Scientist: The target is the lysozyme inhibitor LprI-like N-terminal domain-containing protein from Catenovulum maritimum.

Target sequence: MSIPAYADYSHPDTAKLIAECKTSTQTETQYSICLDETMKRVERDLKAWIYQTQEKLELIAEKTGNESGLYEYKKANSFYQKFIESQCRSVFFENQTKGDAANQFRICKIDKTLERIKQLKTEKS

Starting minibinder: DDEDDDDLSEEEEELQRLFEIQMELSDEAHAVFAGNDDPEENKKKLMKIILKYRSADLSPEGRQQIYDMGEAIWENFQ

In silico complex, binder last:
Amino acid sequence: MSIPAYADYSHPDTAKLIAECKTSTQTETQYSICLDETMKRVERDLKAWIYQTQEKLELIAEKTGNESGLYEYKKANSFYQKFIESQCRSVFFENQTKGDAANQFRICKIDKTLERIKQLKTEKS
Amino acid sequence: DDEDDDDLSEEEEELQRLFEIQMELSDEAHAVFAGNDDPEENKKKLMKIILKYRSADLSPEGRQQIYDMGEAIWENFQ
């Protein structure tokens, strides 16, 4: 059993998640499904972190009558999600003829989403 | 207050459908070339995959992009 060579990902857990998909599956199709499920799970994790802060901002808006903080937080996260999506689609199209472009997109999305979660956790402390 | 058009327009919806098909084409082509070394068999399989998208809910320009991607994949594996 071999572990993939270390890659220079933005987040330290990305290589581990990719290796888990490689070691737990036997076909390229199963591997791609594993990456897709991992990407969706990490995206749900990010939404959960954002929601916790939005709940706090909703309480502030109720107490003060001012929704500006909530509005700008929602807007910033929406722009950040669009940025990640476009960045990773650029990776897809750079690789579109090499036979693993879809997986490179999924890996990019996993990596960048984990990095965003880390950033949000650091900003809260 | 001037930019609350984050809902997808019809053009953006087509681009999303196009991208989803490109992702599928990439996965399907990868499976074809990973499992077989015969160029003529691989070409036939790739053509069948591409042809199933001729009825996709895309503009003629969008469908042409699918055909072009399929041709580029074939050329890369020769």

Everything said here about structures and binding comes from computed predictions, not measurements.

The first candidate makes the binder substitutions M23L, H30M and A34D. How does it fare?

Colleague: It ranks worse than the start, which remains the working design. In the binder's first helix, L23 keeps methionine's contacts with target F92, A102 and F105 but loses R106. M30 still touches target E28 but gives up histidine's hydrogen bonds to E28 and the G99 backbone. Loop residue D34 gains a hydrogen bond to the E28 backbone. No single substitution can be blamed.

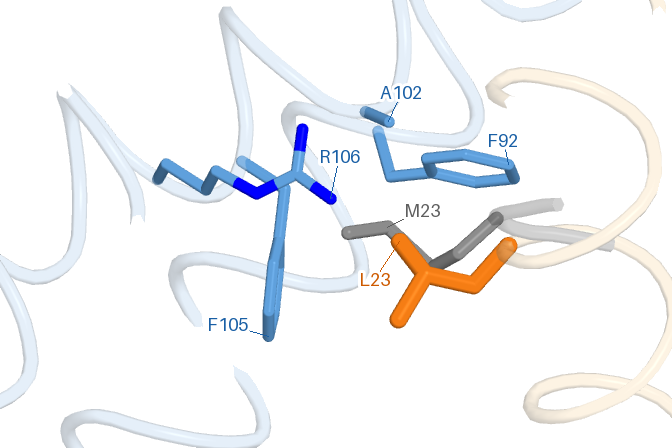
M23L beside target F92, A102, F105 and R106, with the old side chain gray, the new one orange and target residues blue. Dashes in these pictures mark polar contacts in a single prediction; the text counts only contacts that most of the models share.

Scientist: What about D6E, F19Q and S26K?

Colleague: Predicted binding is far weaker, and the binder cannot be placed reliably. Loop residue D6 only grazed target K82. In the first helix, however, F19 lay against target R89, F92, F93 and F105, and S26 hydrogen-bonded to the A102 backbone. Losing an aromatic ring or crowding in a lysine could each be costly.

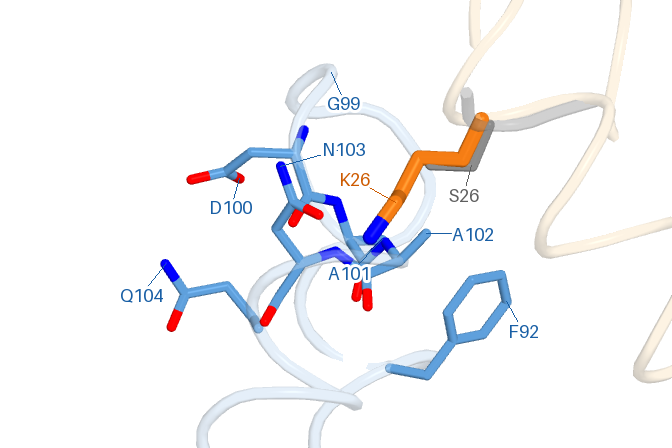
S26K near target F92, A101 and A102, with the candidate laid onto the earlier pose.

Scientist: And N76Q, in the third helix?

Colleague: The predicted effect is negative. Asparagine hydrogen-bonded to the target's T97 backbone, whereas the longer glutamine rests against K98 without that bond. Binder A72 picks up T97, but H30 loses its packing against G99. Side-chain length seems to matter here.

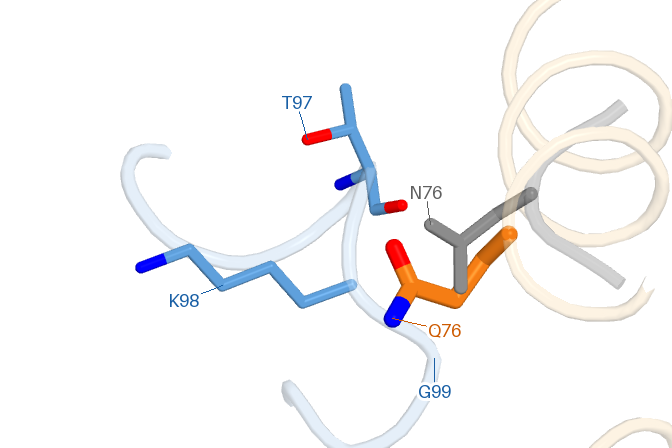
N76Q with target T97, K98 and G99, the old binder laid onto the new pose.

Scientist: Suppose we combine D6E, Q22E and M23I.

Colleague: That ranks worse. E6 has no lasting target contact, E22 keeps glutamine's contacts with target F92 and F93, and I23 loses R106. A charge beside aromatic rings or the shorter, branched isoleucine might be responsible.

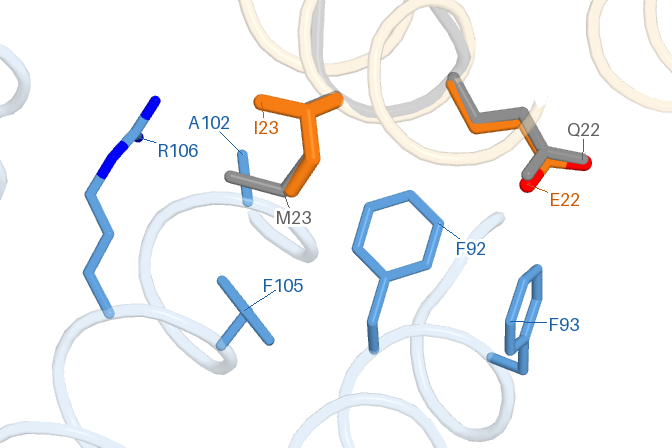
M23I and Q22E with target F92, F93, A102, F105 and R106.

Scientist: How do Q22A, A34D and Q64K do?

Colleague: They are predicted to stabilize the complex, and this candidate becomes the working design. A34 had no steady partner, but aspartate hydrogen-bonds to the backbone of target E28 and T29 and to the T29 side chain. A22 keeps F92 and lets go of F93, while position 64, in the third helix, stays off the target. Binder M69 gains target Q96, and A72 replaces N76 in packing against T97. The new hydrogen bonds are a plausible cause, though their share is not isolated.

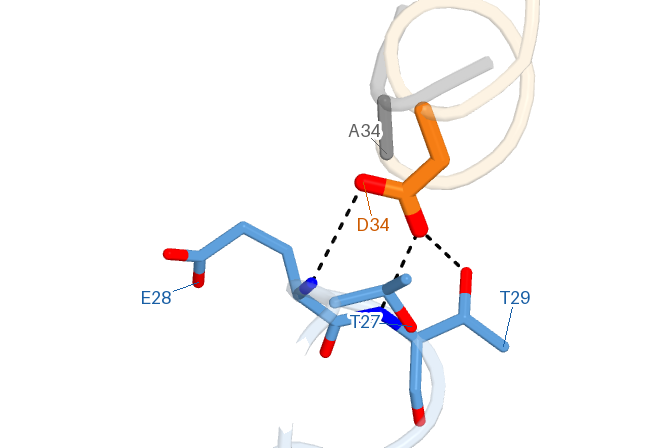
A34D with target T27, E28 and T29, the old binder laid onto the new pose.

Scientist: From there, what happens with M23A, D34E and S59E?

Colleague: The candidate ranks far worse. A23 retains only target F92, losing A102 and F105. E34 still touches E28 but drops aspartate's hydrogen bonds, perhaps because it is too long. Loop position 59 contacts the target in neither form.

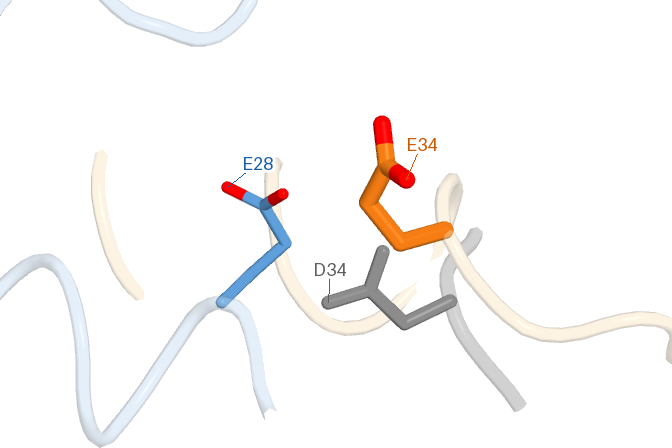
D34E beside target E28, the old binder laid onto the new pose.

Scientist: And M23L with N76D and F77D?

Colleague: Predicted binding is weaker. L23 keeps the same partners as methionine. D76 loses the hydrogen bond to the target's T97 backbone, and D77 loses phenylalanine's contact with G99. Aspartate normally cannot donate a hydrogen bond as asparagine does, which may contribute.

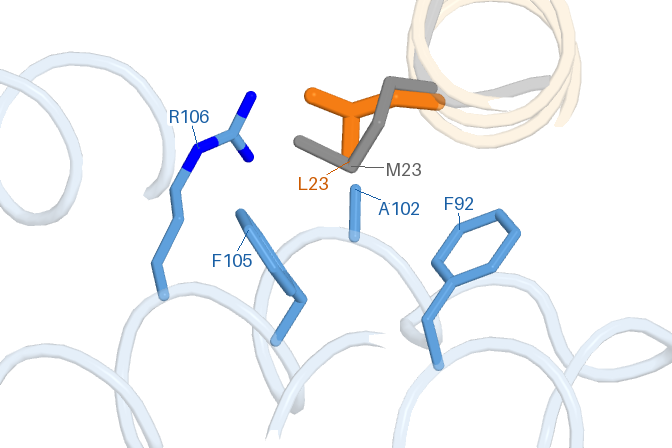
M23L with target F92, A102, F105 and R106.

Scientist: What does M23V do alone?

Colleague: It is predicted to destabilize the complex. Valine touches target F92 but no longer A102 or F105, suggesting that this position needs enough reach to span the hydrophobic patch.

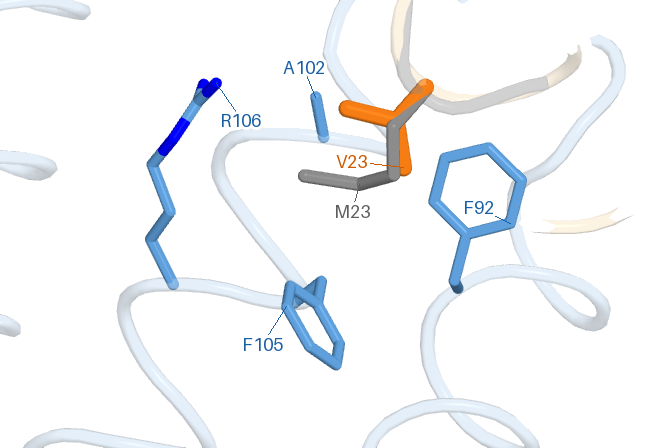
M23V with target F92, A102, F105 and R106.

Scientist: What about S26N?

Colleague: The predicted effect is positive, so N26 joins the working design. Serine touched target F92 and hydrogen-bonded to the A102 backbone. Asparagine keeps both, nestles against A101 and A102, and adds backbone hydrogen bonds to K98 and A101. Its amide can both donate and accept, which probably suits this exposed backbone.

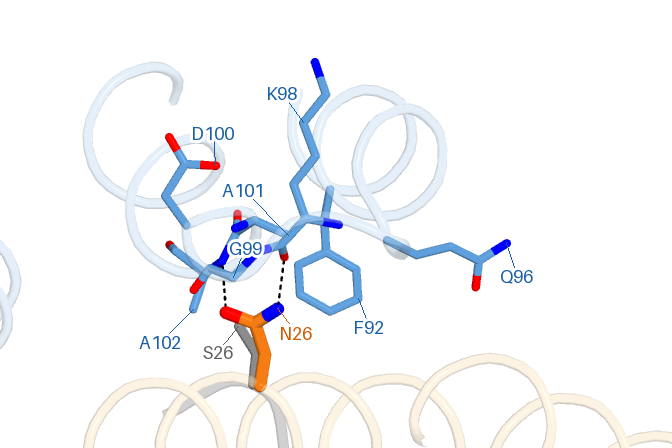
S26N with target F92, K98, A101 and A102.

Scientist: And M23F?

Colleague: It ranks about the same, so methionine stays. Phenylalanine covers target F92, A102 and F105 and also reaches R106, but binder M69 loses contact with F92. The gain and loss may cancel.

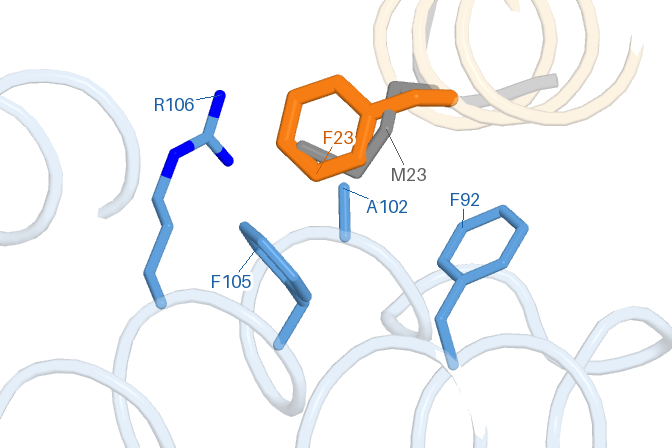
M23F with target F92, A102, F105 and R106.

Scientist: How about L18V, F19L and A22S in the first helix?

Colleague: Predicted binding is far weaker, with no trustworthy placement of the binder. L18 had touched target F93, A22 had touched F92, and F19 had met both, along with R89 and F105. Smaller or more polar side chains presumably cover this aromatic surface poorly. Both candidates that replace F19 fall sharply, though each includes other substitutions.

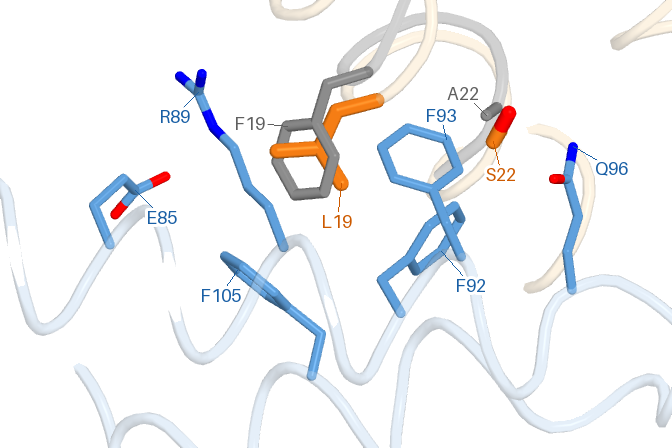
F19L and A22S with target R89, F92, F93 and F105.

Scientist: What does H30M do by itself?

Colleague: It ranks better and is carried forward. Histidine's hydrogen bond to the target's G99 backbone goes, but methionine keeps E28 and G99 and adds D100. Its flexible side chain may fit this surface more closely. In the first candidate, with different neighbors, M30 touched only E28, so a combination's result need not apply to each of its parts.

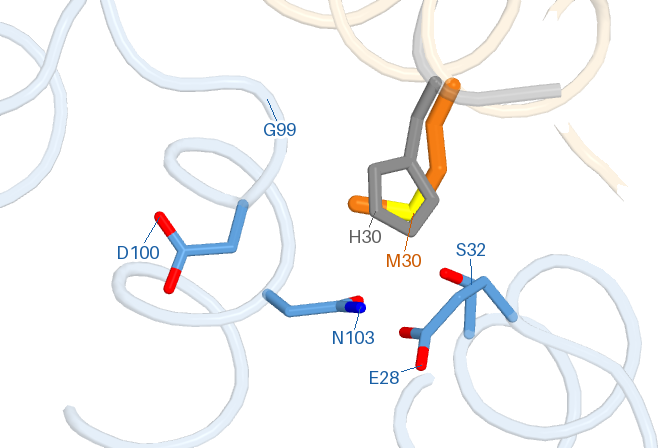
H30M with target E28, G99 and D100.

Scientist: And D57M, in a binder loop?

Colleague: The predicted effect is negative. Neither residue contacts the target steadily, but binder Q65 loses its hydrogen bond to target Q96. The substitution may act indirectly, through the loop's shape.

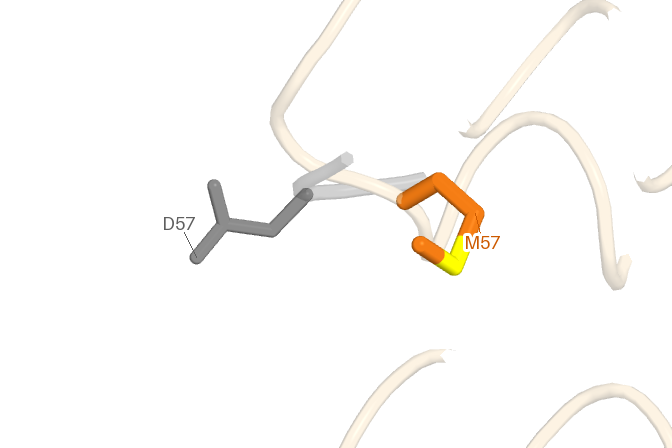
D57M, with no target residue close enough to draw.

Scientist: What about S59E alone?

Colleague: Predicted binding is essentially unchanged, and serine stays. Neither side chain engages the target. This suggests that the earlier drop with M23A and D34E came mainly from those substitutions.

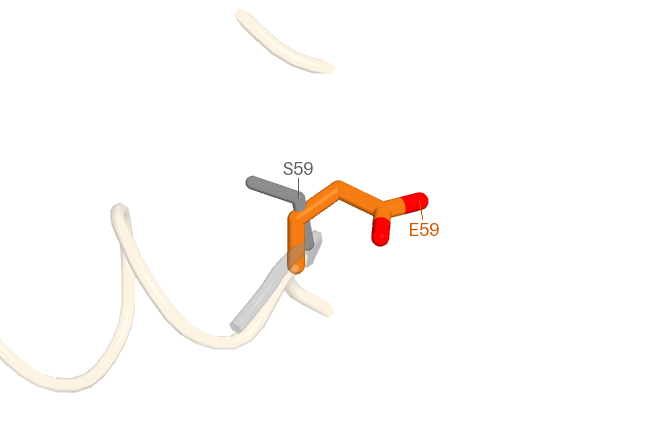
S59E, with no target residue within drawing range.

Scientist: How does E24A fare?

Colleague: It ranks about level and is not adopted. Although position 24 is in the first helix, neither glutamate nor alanine has a steady target partner.

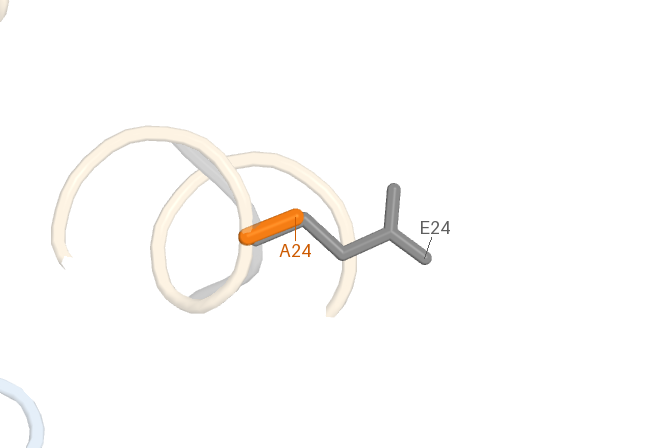
E24A, shown without target residues because none is near enough.

Scientist: And I21Y, in the same helix?

Colleague: The predicted effect is neutral, so isoleucine remains. Like isoleucine, the larger tyrosine finds no lasting contact with the target.

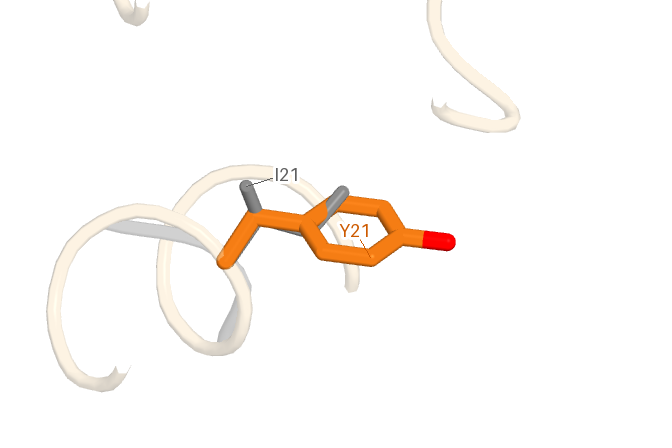
I21Y, with no target residue near enough to show.

Scientist: What about A56L?

Colleague: It is predicted to destabilize the complex and is dropped. This loop position has no steady target contact before or after, so the contacts do not explain the result.

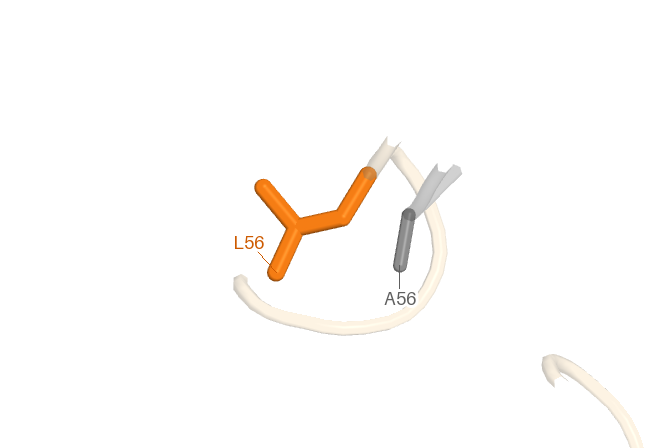
A56L, with no target residue close enough to appear.

Scientist: Which design is best overall?

Colleague: The one carrying Q22A, S26N, H30M, A34D and Q64K. It ranks far better than the start, and its interface is predicted with confidence.

Final sequence: DDEDDDDLSEEEEELQRLFEIAMELNDEAMAVFDGNDDPEENKKKLMKIILKYRSADLSPEGRKQIYDMGEAIWENFQ

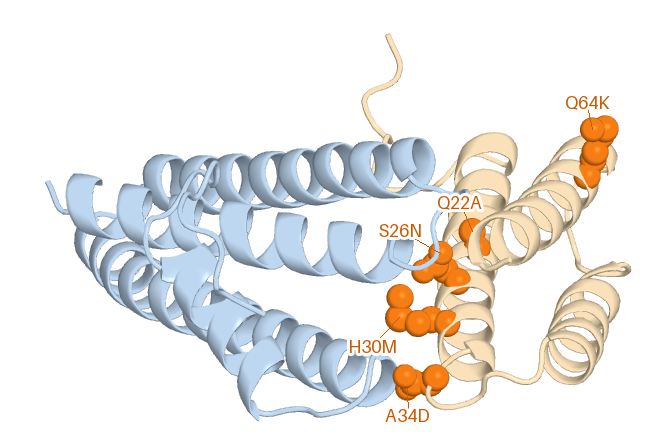
The whole final complex, with the target pale blue, the binder pale orange and side chains that differ from the start as orange spheres.

Scientist: So what does this target want from a binder?

Colleague: The predictions favor hydrophobic coverage of target F92, F93 and F105 by the binder's first helix. That means an aromatic F19, flanked by L18 and A22, and a far-reaching methionine or phenylalanine at 23. Alongside, binder Q16 hydrogen-bonds to target R89, and D27 forms a salt bridge with R106.

They also favor short polar side chains that meet the target's backbone: N26 at K98, A101 and A102, D34 at E28 and T29, and N76 at T97. Binder M30 supplies flexible packing against target E28, G99 and D100. From the third helix, Q65 and M69 meet target Q96, A72 and I73 meet T97, and F77 meets G99.

The predictions argue against valine at binder position 23, glutamine at 76, and the bulky hydrophobic substitutions A56L and D57M. Replacing F19, lengthening D34, or putting lysine at 26 or aspartate at 76 and 77 also looks risky, though that evidence comes only from combinations. The substitutions at 21, 24 and 59, away from the interface, offer no predicted gain.